# Mutating a minibinder against a RelE/StbE family toxin

The target is an addiction module RelE/StbE family toxin from Roseococcus.

Target sequence: MSGELPVHWSPAALRDLDGVLAYLTAQNPLAAERLVEEILDASDSLATLAHRGKPGRVPGTREMLTDRPYVLVYRVEEGQGVRVLRLWHAAIIR

Starting binder, the first template: MKLEELAERLDKLDKEAWKSGNPLKLLKDFKEIKEEFDKMSIEEIIEFIEKYPLPPDILYMLIELLEERIKENQ

Here is the predicted structure of the unmutated complex.
Amino acid sequence: MSGELPVHWSPAALRDLDGVLAYLTAQNPLAAERLVEEILDASDSLATLAHRGKPGRVPGTREMLTDRPYVLVYRVEEGQGVRVLRLWHAAIIR
Amino acid sequence: MKLEELAERLDKLDKEAWKSGNPLKLLKDFKEIKEEFDKMSIEEIIEFIEKYPLPPDILYMLIELLEERIKENQ
């Protein structure tokens, strides 16, 4: 079997991403594009690196800090892969 | 958009979210759905949720949308 897991985003995580993108695009469209690329690269890395996230504040979840102040909150779901549940700003989640 | 169609699009979004590894492809459909909820009052959204069976991940997202809208009205 391959060592890669499928990575999916929940509807709530999509809403989080939409909000981050809308906010940054209003301020600096080029920075918004770069941030989204960095977030997607971190998300894609979960296909092989989901074990490196720390245990999350919500039981059953894990957290991966991106290069920017954003945190991917995710769960590894047996038989289904990795599900990104939320995208939080690190300063908000404490 | 009719409420039955909105419920169908939410079911499709949920199924596509489980299939797609690229969230950017889903954002366009999400934005169209969000625009419909932006036209609805809090009470209308609650009635919609009570009337139509929705996937759990969709319900979670809608509950958070409602919580944010309630805070905005304070």

All structures and binding effects here are computed predictions, and none has been tested by experiment.

Mutant 1. D57->I replaces a helix 4 aspartate that rests against target P11 and forms a salt bridge with target R83. Here's the deal with this mutant: it is predicted to bind far worse. No reliable binding pose emerges, plausibly because isoleucine cannot pair with the arginine.

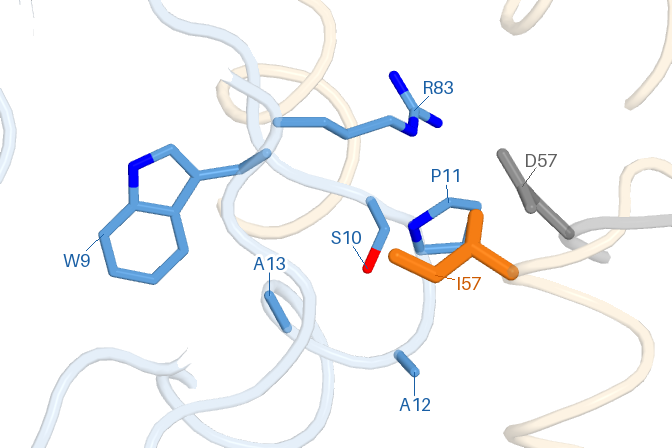
D57->I overlaid on the template's pose near target P11 and R83, with the old side chain gray, the new one orange and target residues blue. Here and below, any dashes link polar atoms that lie close in one sampled model; the discussion ignores those that don't recur across predictions.

Mutant 2. M61->L changes a helix 4 methionine lying against target P11, A12 and R15. Per the modeling, the mutation appears neutral, so the template stays. Leucine loses A12 but keeps the other contacts, apparently enough nonpolar coverage, while binder E64 gains a salt bridge to target R15.

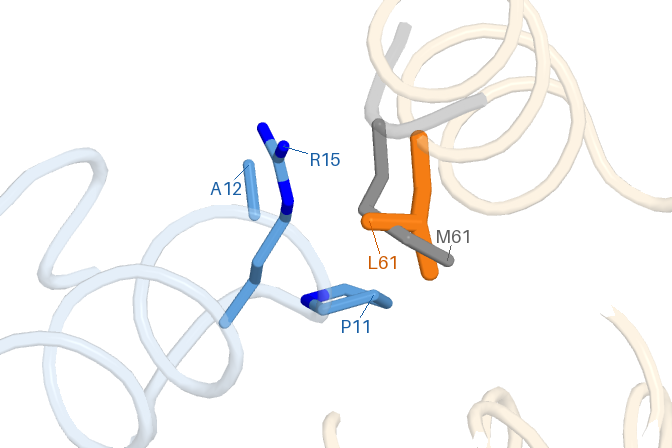
M61->L beside target P11, A12 and R15.

Mutant 3. Y60->G removes a helix 4 tyrosine that touches target A12 and hydrogen-bonds to target R86. If it is engineered in, the target is expected to find the binder an essentially unchanged partner. Glycine makes no lasting contact and binder M61 also leaves A12, suggesting these interactions are dispensable. The template keeps Y60.

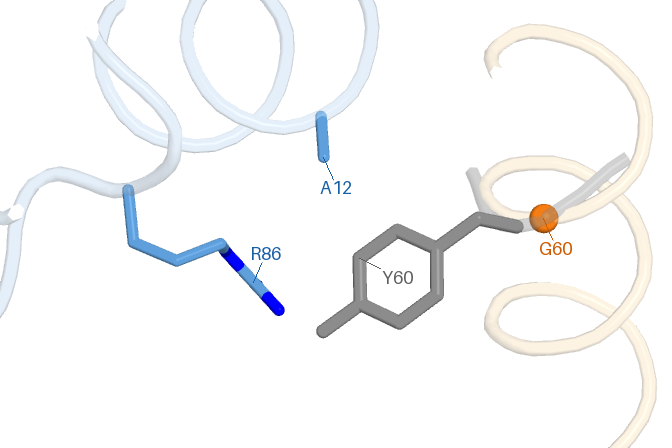
Y60->G beside target A12 and R86.

Mutant 4. D57->F puts an aromatic ring where the aspartate meets target P11 and R83. Following this mutation, the binder is predicted to bind much more weakly. As with isoleucine, no dependable pose is found, which suggests that hydrophobic bulk cannot replace the charge pair.

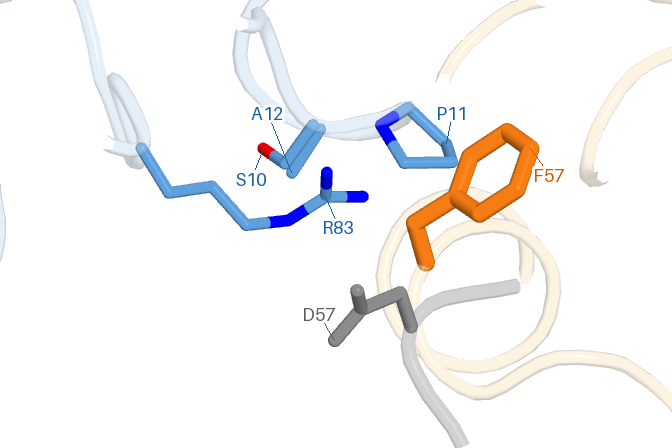
D57->F overlaid on the template's pose near target P11 and R83.

Mutant 5. G21->T adds a side chain to a loop glycine that only grazes target V7 and D44. With it, the modeled complex seems more tightly bound. Threonine settles against target P6, while binder A17 gains contact with target P11 and a backbone hydrogen bond to target R83, so the whole segment may seat better. This mutant becomes the template.

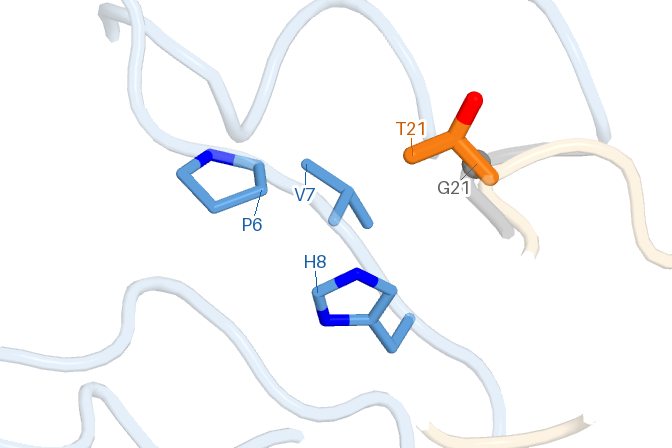
G21->T beside target P6, V7 and H8.

Mutant 6. Y60->K puts lysine in place of the tyrosine contacting target A12 and R86. The prediction for this mutant: it binds the target worse. Lysine holds no stable contact. Since glycine gives up the same interactions harmlessly, the likelier problem is positive charge near target R86.

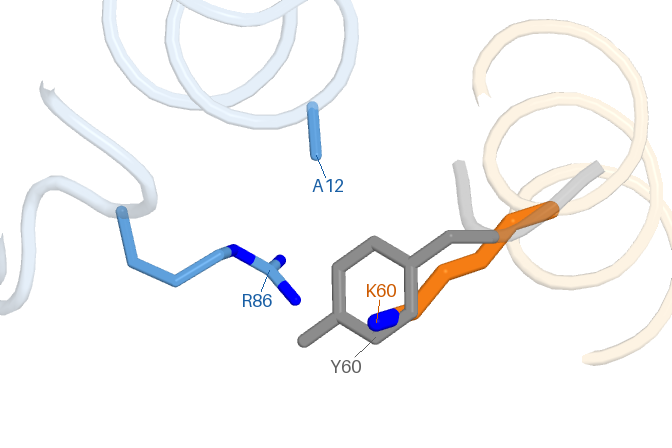
Y60->K beside target A12 and R86.

Mutant 7. E68->K reverses the charge of a helix 4 glutamate salt-bridged to target R15. Per the calculation, it appears to compromise binding. Lysine sits close to that arginine, probably turning attraction into repulsion.

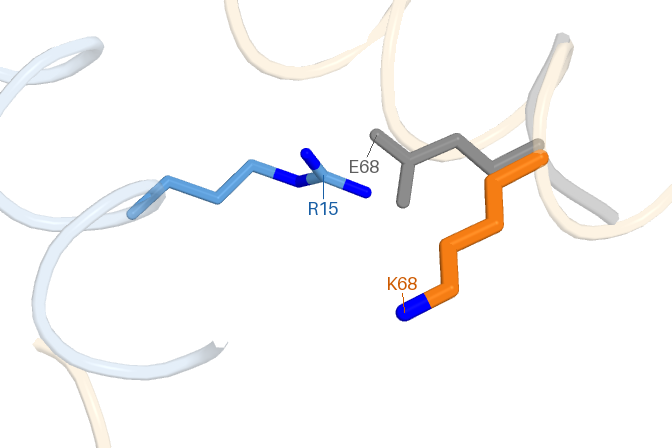
E68->K near target R15, with the template overlaid on the mutant's pose.

Mutant 8. L26->F + K31->Y alters helix 2, where the leucine touches target L14 and the lysine forms a salt bridge with target D18. If both are introduced, the target is expected to find the binder a far looser partner. The mutant cannot be placed with confidence. Crowding or the lost charge pair could be responsible, but their effects cannot be separated.

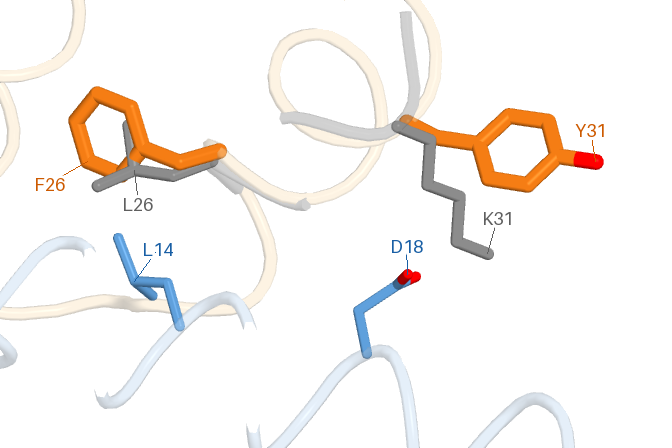
L26->F + K31->Y with target L14 and D18.

Mutant 9. L26->A shortens the leucine that meets target L14. Following this mutation, the binder is predicted to bind more weakly. Alanine still reaches L14, but binder A17 loses its backbone hydrogen bond to target R83. Leucine's bulk may help position the neighboring helix.

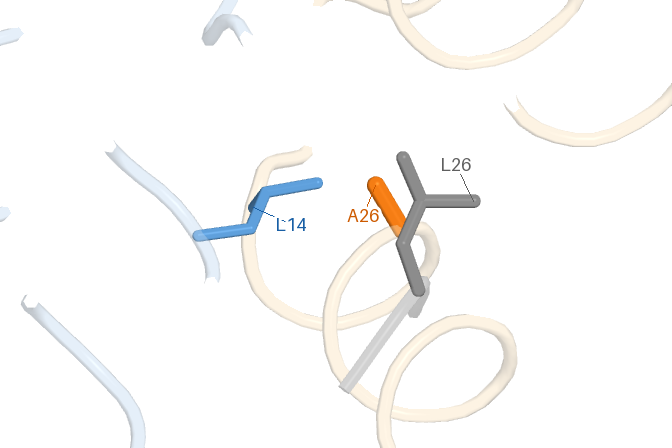
L26->A beside target L14.

Mutant 10. M61->S + L65->F changes two helix 4 residues that lie against target R15, the methionine also covering target P11 and A12. With this pair, the modeled complex seems much more loosely bound. Serine retains only R15, adding a hydrogen bond to it, and phenylalanine finds no steady partner. Binder Y60 loses its contacts, although binder S20 gains a backbone hydrogen bond to target H8. Lost nonpolar packing is a plausible cause, with neither mutation isolated.

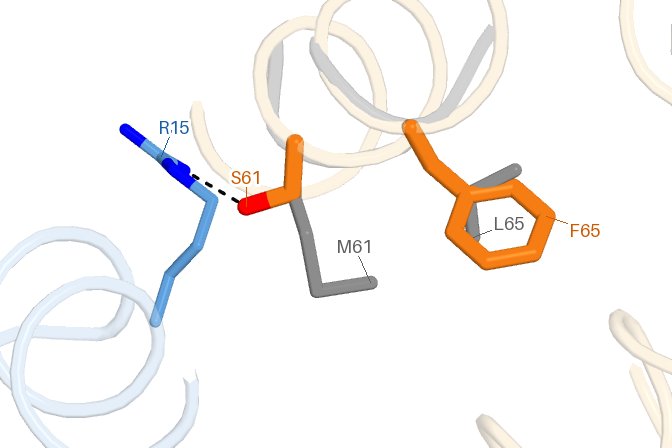
M61->S + L65->F near target R15, with the template overlaid on the mutant's pose.

Mutant 11. F30->E puts an acid in place of a helix 2 ring resting on target R15 and D18. Here's the deal: predicted binding is about the same. Glutamate keeps both contacts and adds target L14, while binder Y60 leans on target R86. These gains may offset the like charge beside D18. The template keeps F30.

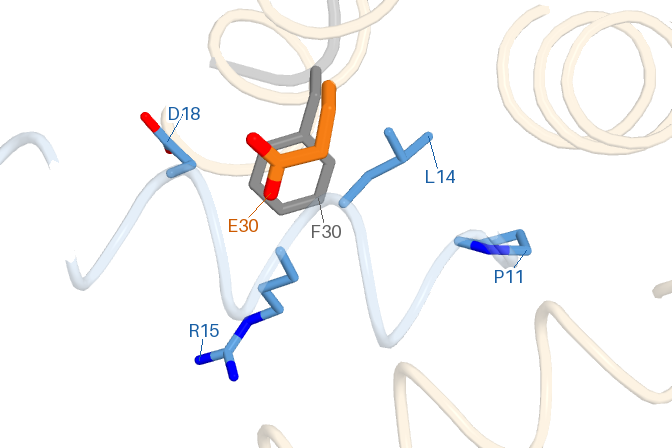
F30->E among target P11, L14, R15 and D18.

Mutant 12. E68->L swaps the glutamate paired with target R15 for a nonpolar residue. Per the modeling, it appears to weaken binding. Leucine only brushes the arginine, and a new backbone hydrogen bond from binder S20 to target H8 apparently fails to make up for the salt bridge.

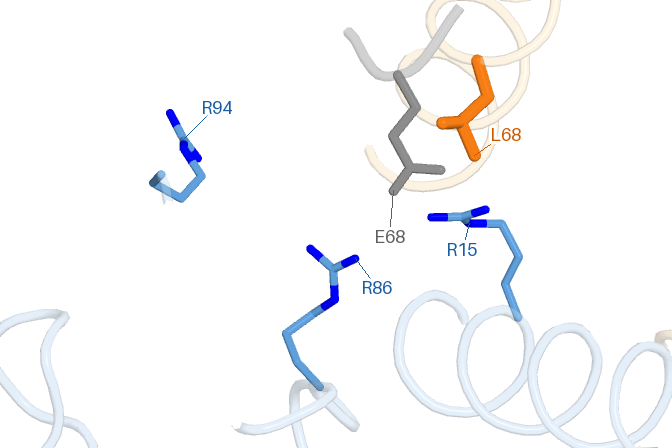
L68 in place of E68, with target R15, R86 and R94.

Mutant 13. P23->K replaces a helix 2 proline nestled against target W9 and L40. If it is built in, the target is expected to find the binder a much looser partner. Lysine keeps both contacts and adds a salt bridge to target D44, so the contacts do not explain the loss. Proline's rigid, compact ring may matter.

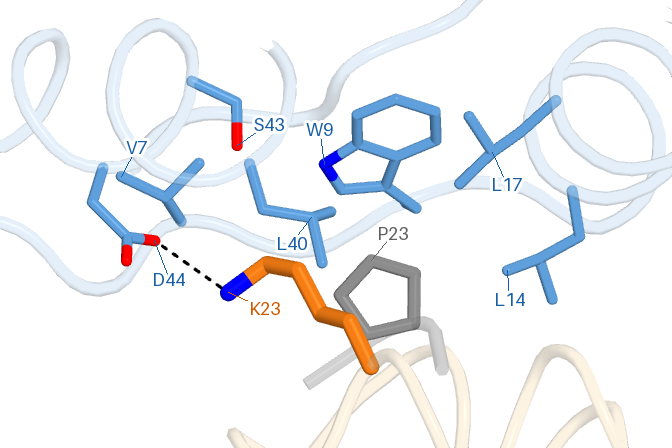
P23->K near target W9, L40 and D44.

Mutant 14. K31->R + E64->D makes charge-preserving changes at two salt bridges, from helix 2 to target D18 and from helix 4 to target R86. Following both, the binder is predicted to bind more strongly. Arginine maintains the D18 pairing, while aspartate bridges target R15 and R86 despite lying near the acidic target D16. Either mutation could improve charge pairing, and both enter the template.

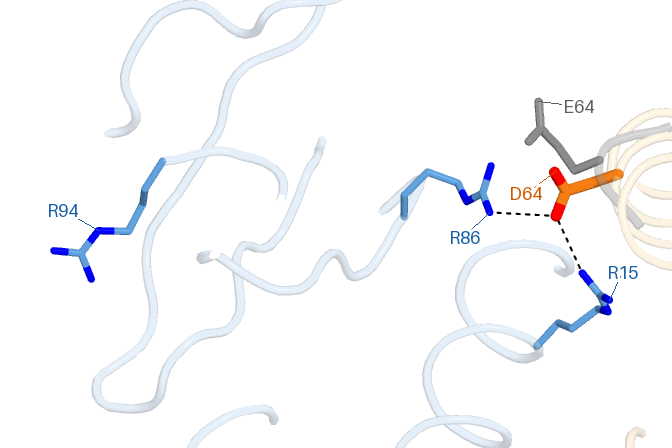
E64->D with target R15, R86 and R94.

Mutant 15. D64->N neutralizes the new aspartate, which pairs with target R15 and R86 near target D16. With it, the modeled complex seems about as tightly bound. Asparagine merely skims target A12, R15 and R86, so relief from repulsion by D16 may balance the lost salt bridges. The template keeps D64.

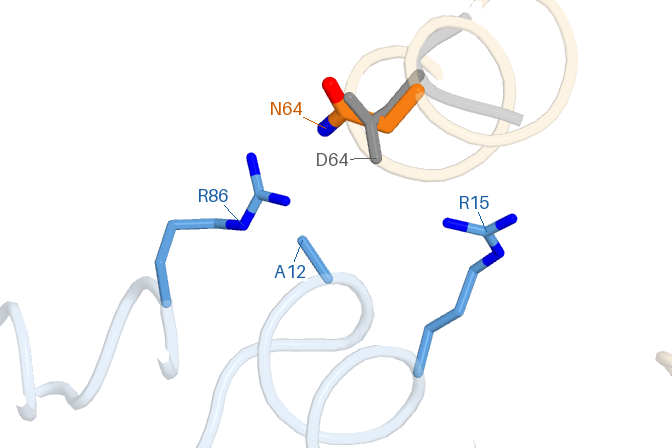
D64->N beside target A12, R15 and R86.

Mutant 16. M61->R brings positive charge to the position covering target P11, A12 and R15. The prediction here: it binds the target far worse. No trustworthy pose results. Given that leucine is tolerated, a long, charged side chain probably fits poorly against this nonpolar patch beside an arginine.

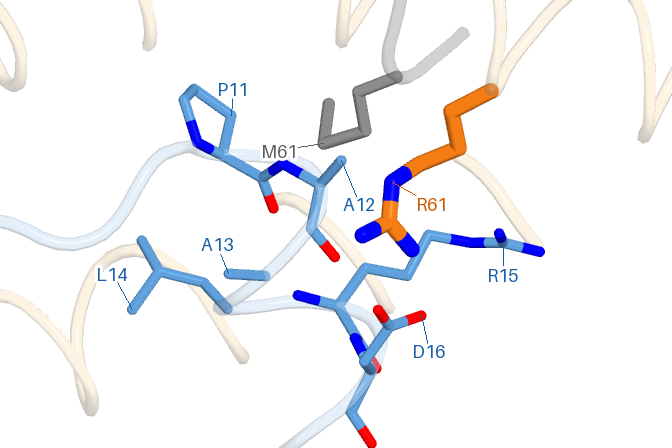
M61->R overlaid on the template's pose near target P11, A12 and R15.

Mutant 17. P23->E substitutes an acid for the proline against target W9 and L40. Per the calculation, it appears to compromise binding severely. Glutamate retains those contacts but approaches the like-charged target D44. Because lysine also does badly, losing proline is a better common explanation than charge.

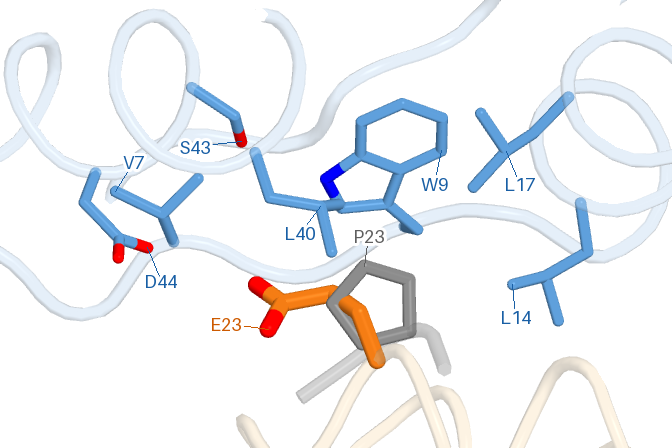
P23->E near target W9, L40 and D44.

Mutant 18. E68->D shortens the acid paired with target R15. If it is introduced, the target is expected to find the binder a looser partner. The salt bridge survives, but binder Y60 loses target A12 and R86, and binder M61 loses R15. Pairing through a shorter side chain may shift helix 4.

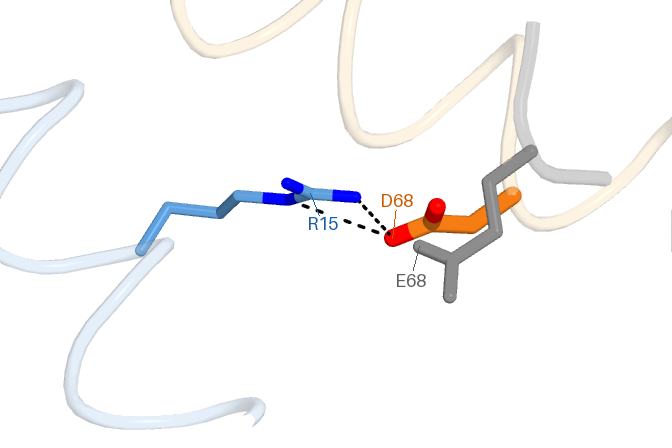
E68->D near target R15, with the template overlaid on the mutant's pose.

Mutant 19. A17->S adds a hydroxyl to a helix 1 alanine that touches target P11 and makes a backbone hydrogen bond to target R83. Following this mutation, the binder is predicted to bind more strongly. Serine gives up P11 but keeps the backbone bond and adds a side-chain hydrogen bond to R83, the likely source of the gain. It joins the template.

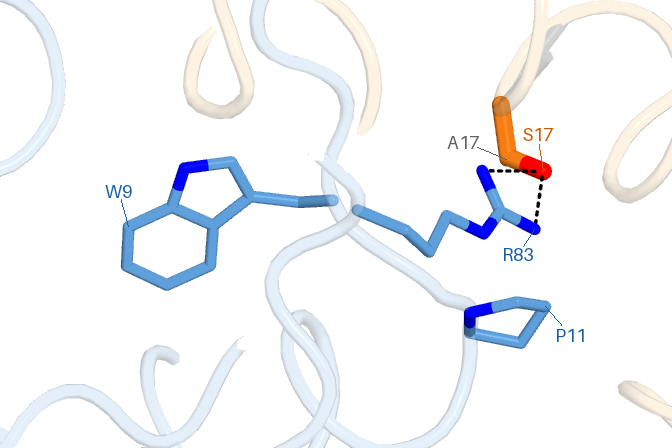
A17->S beside target W9, P11 and R83.

The best design carries A17->S + G21->T + K31->R + E64->D. It is predicted to bind far better than the starting binder, with a confidently modeled interface.

Final sequence: MKLEELAERLDKLDKESWKSTNPLKLLKDFREIKEEFDKMSIEEIIEFIEKYPLPPDILYMLIDLLEERIKENQ

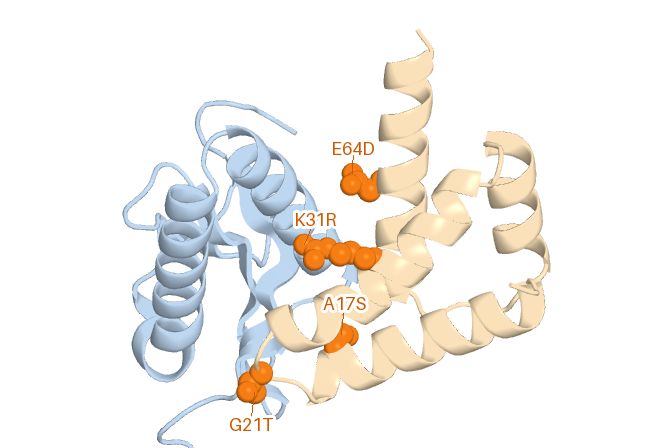
The final complex, with the target pale blue, the binder pale orange and side chains that differ from the start as orange spheres.

The predictions favor a binder that combines fitted nonpolar packing with partners for the target's charges. On binder helix 2, they favor proline at 23 against target W9, L17 and L40, and leucine at 26 against target L14. Binder L24 and L27 extend this surface but are untested, and a positive residue at 31 pairs with target D18. On helix 4, position 61 suits methionine or leucine over target P11 and R15.

Around the target's arginines, the models favor binder D57 and S17 facing R83, and the full reach of binder E68 facing R15. Threonine at binder position 21 adds loop contact, while binder R31 and D64 are supported as a pair. Positions 30, 60 and 64 allow some variation. The predictions argue against positive charge at binder positions 60, 61 and 68, hydrophobic replacements for D57, shrinking L26, and exchanging P23 for a charged residue.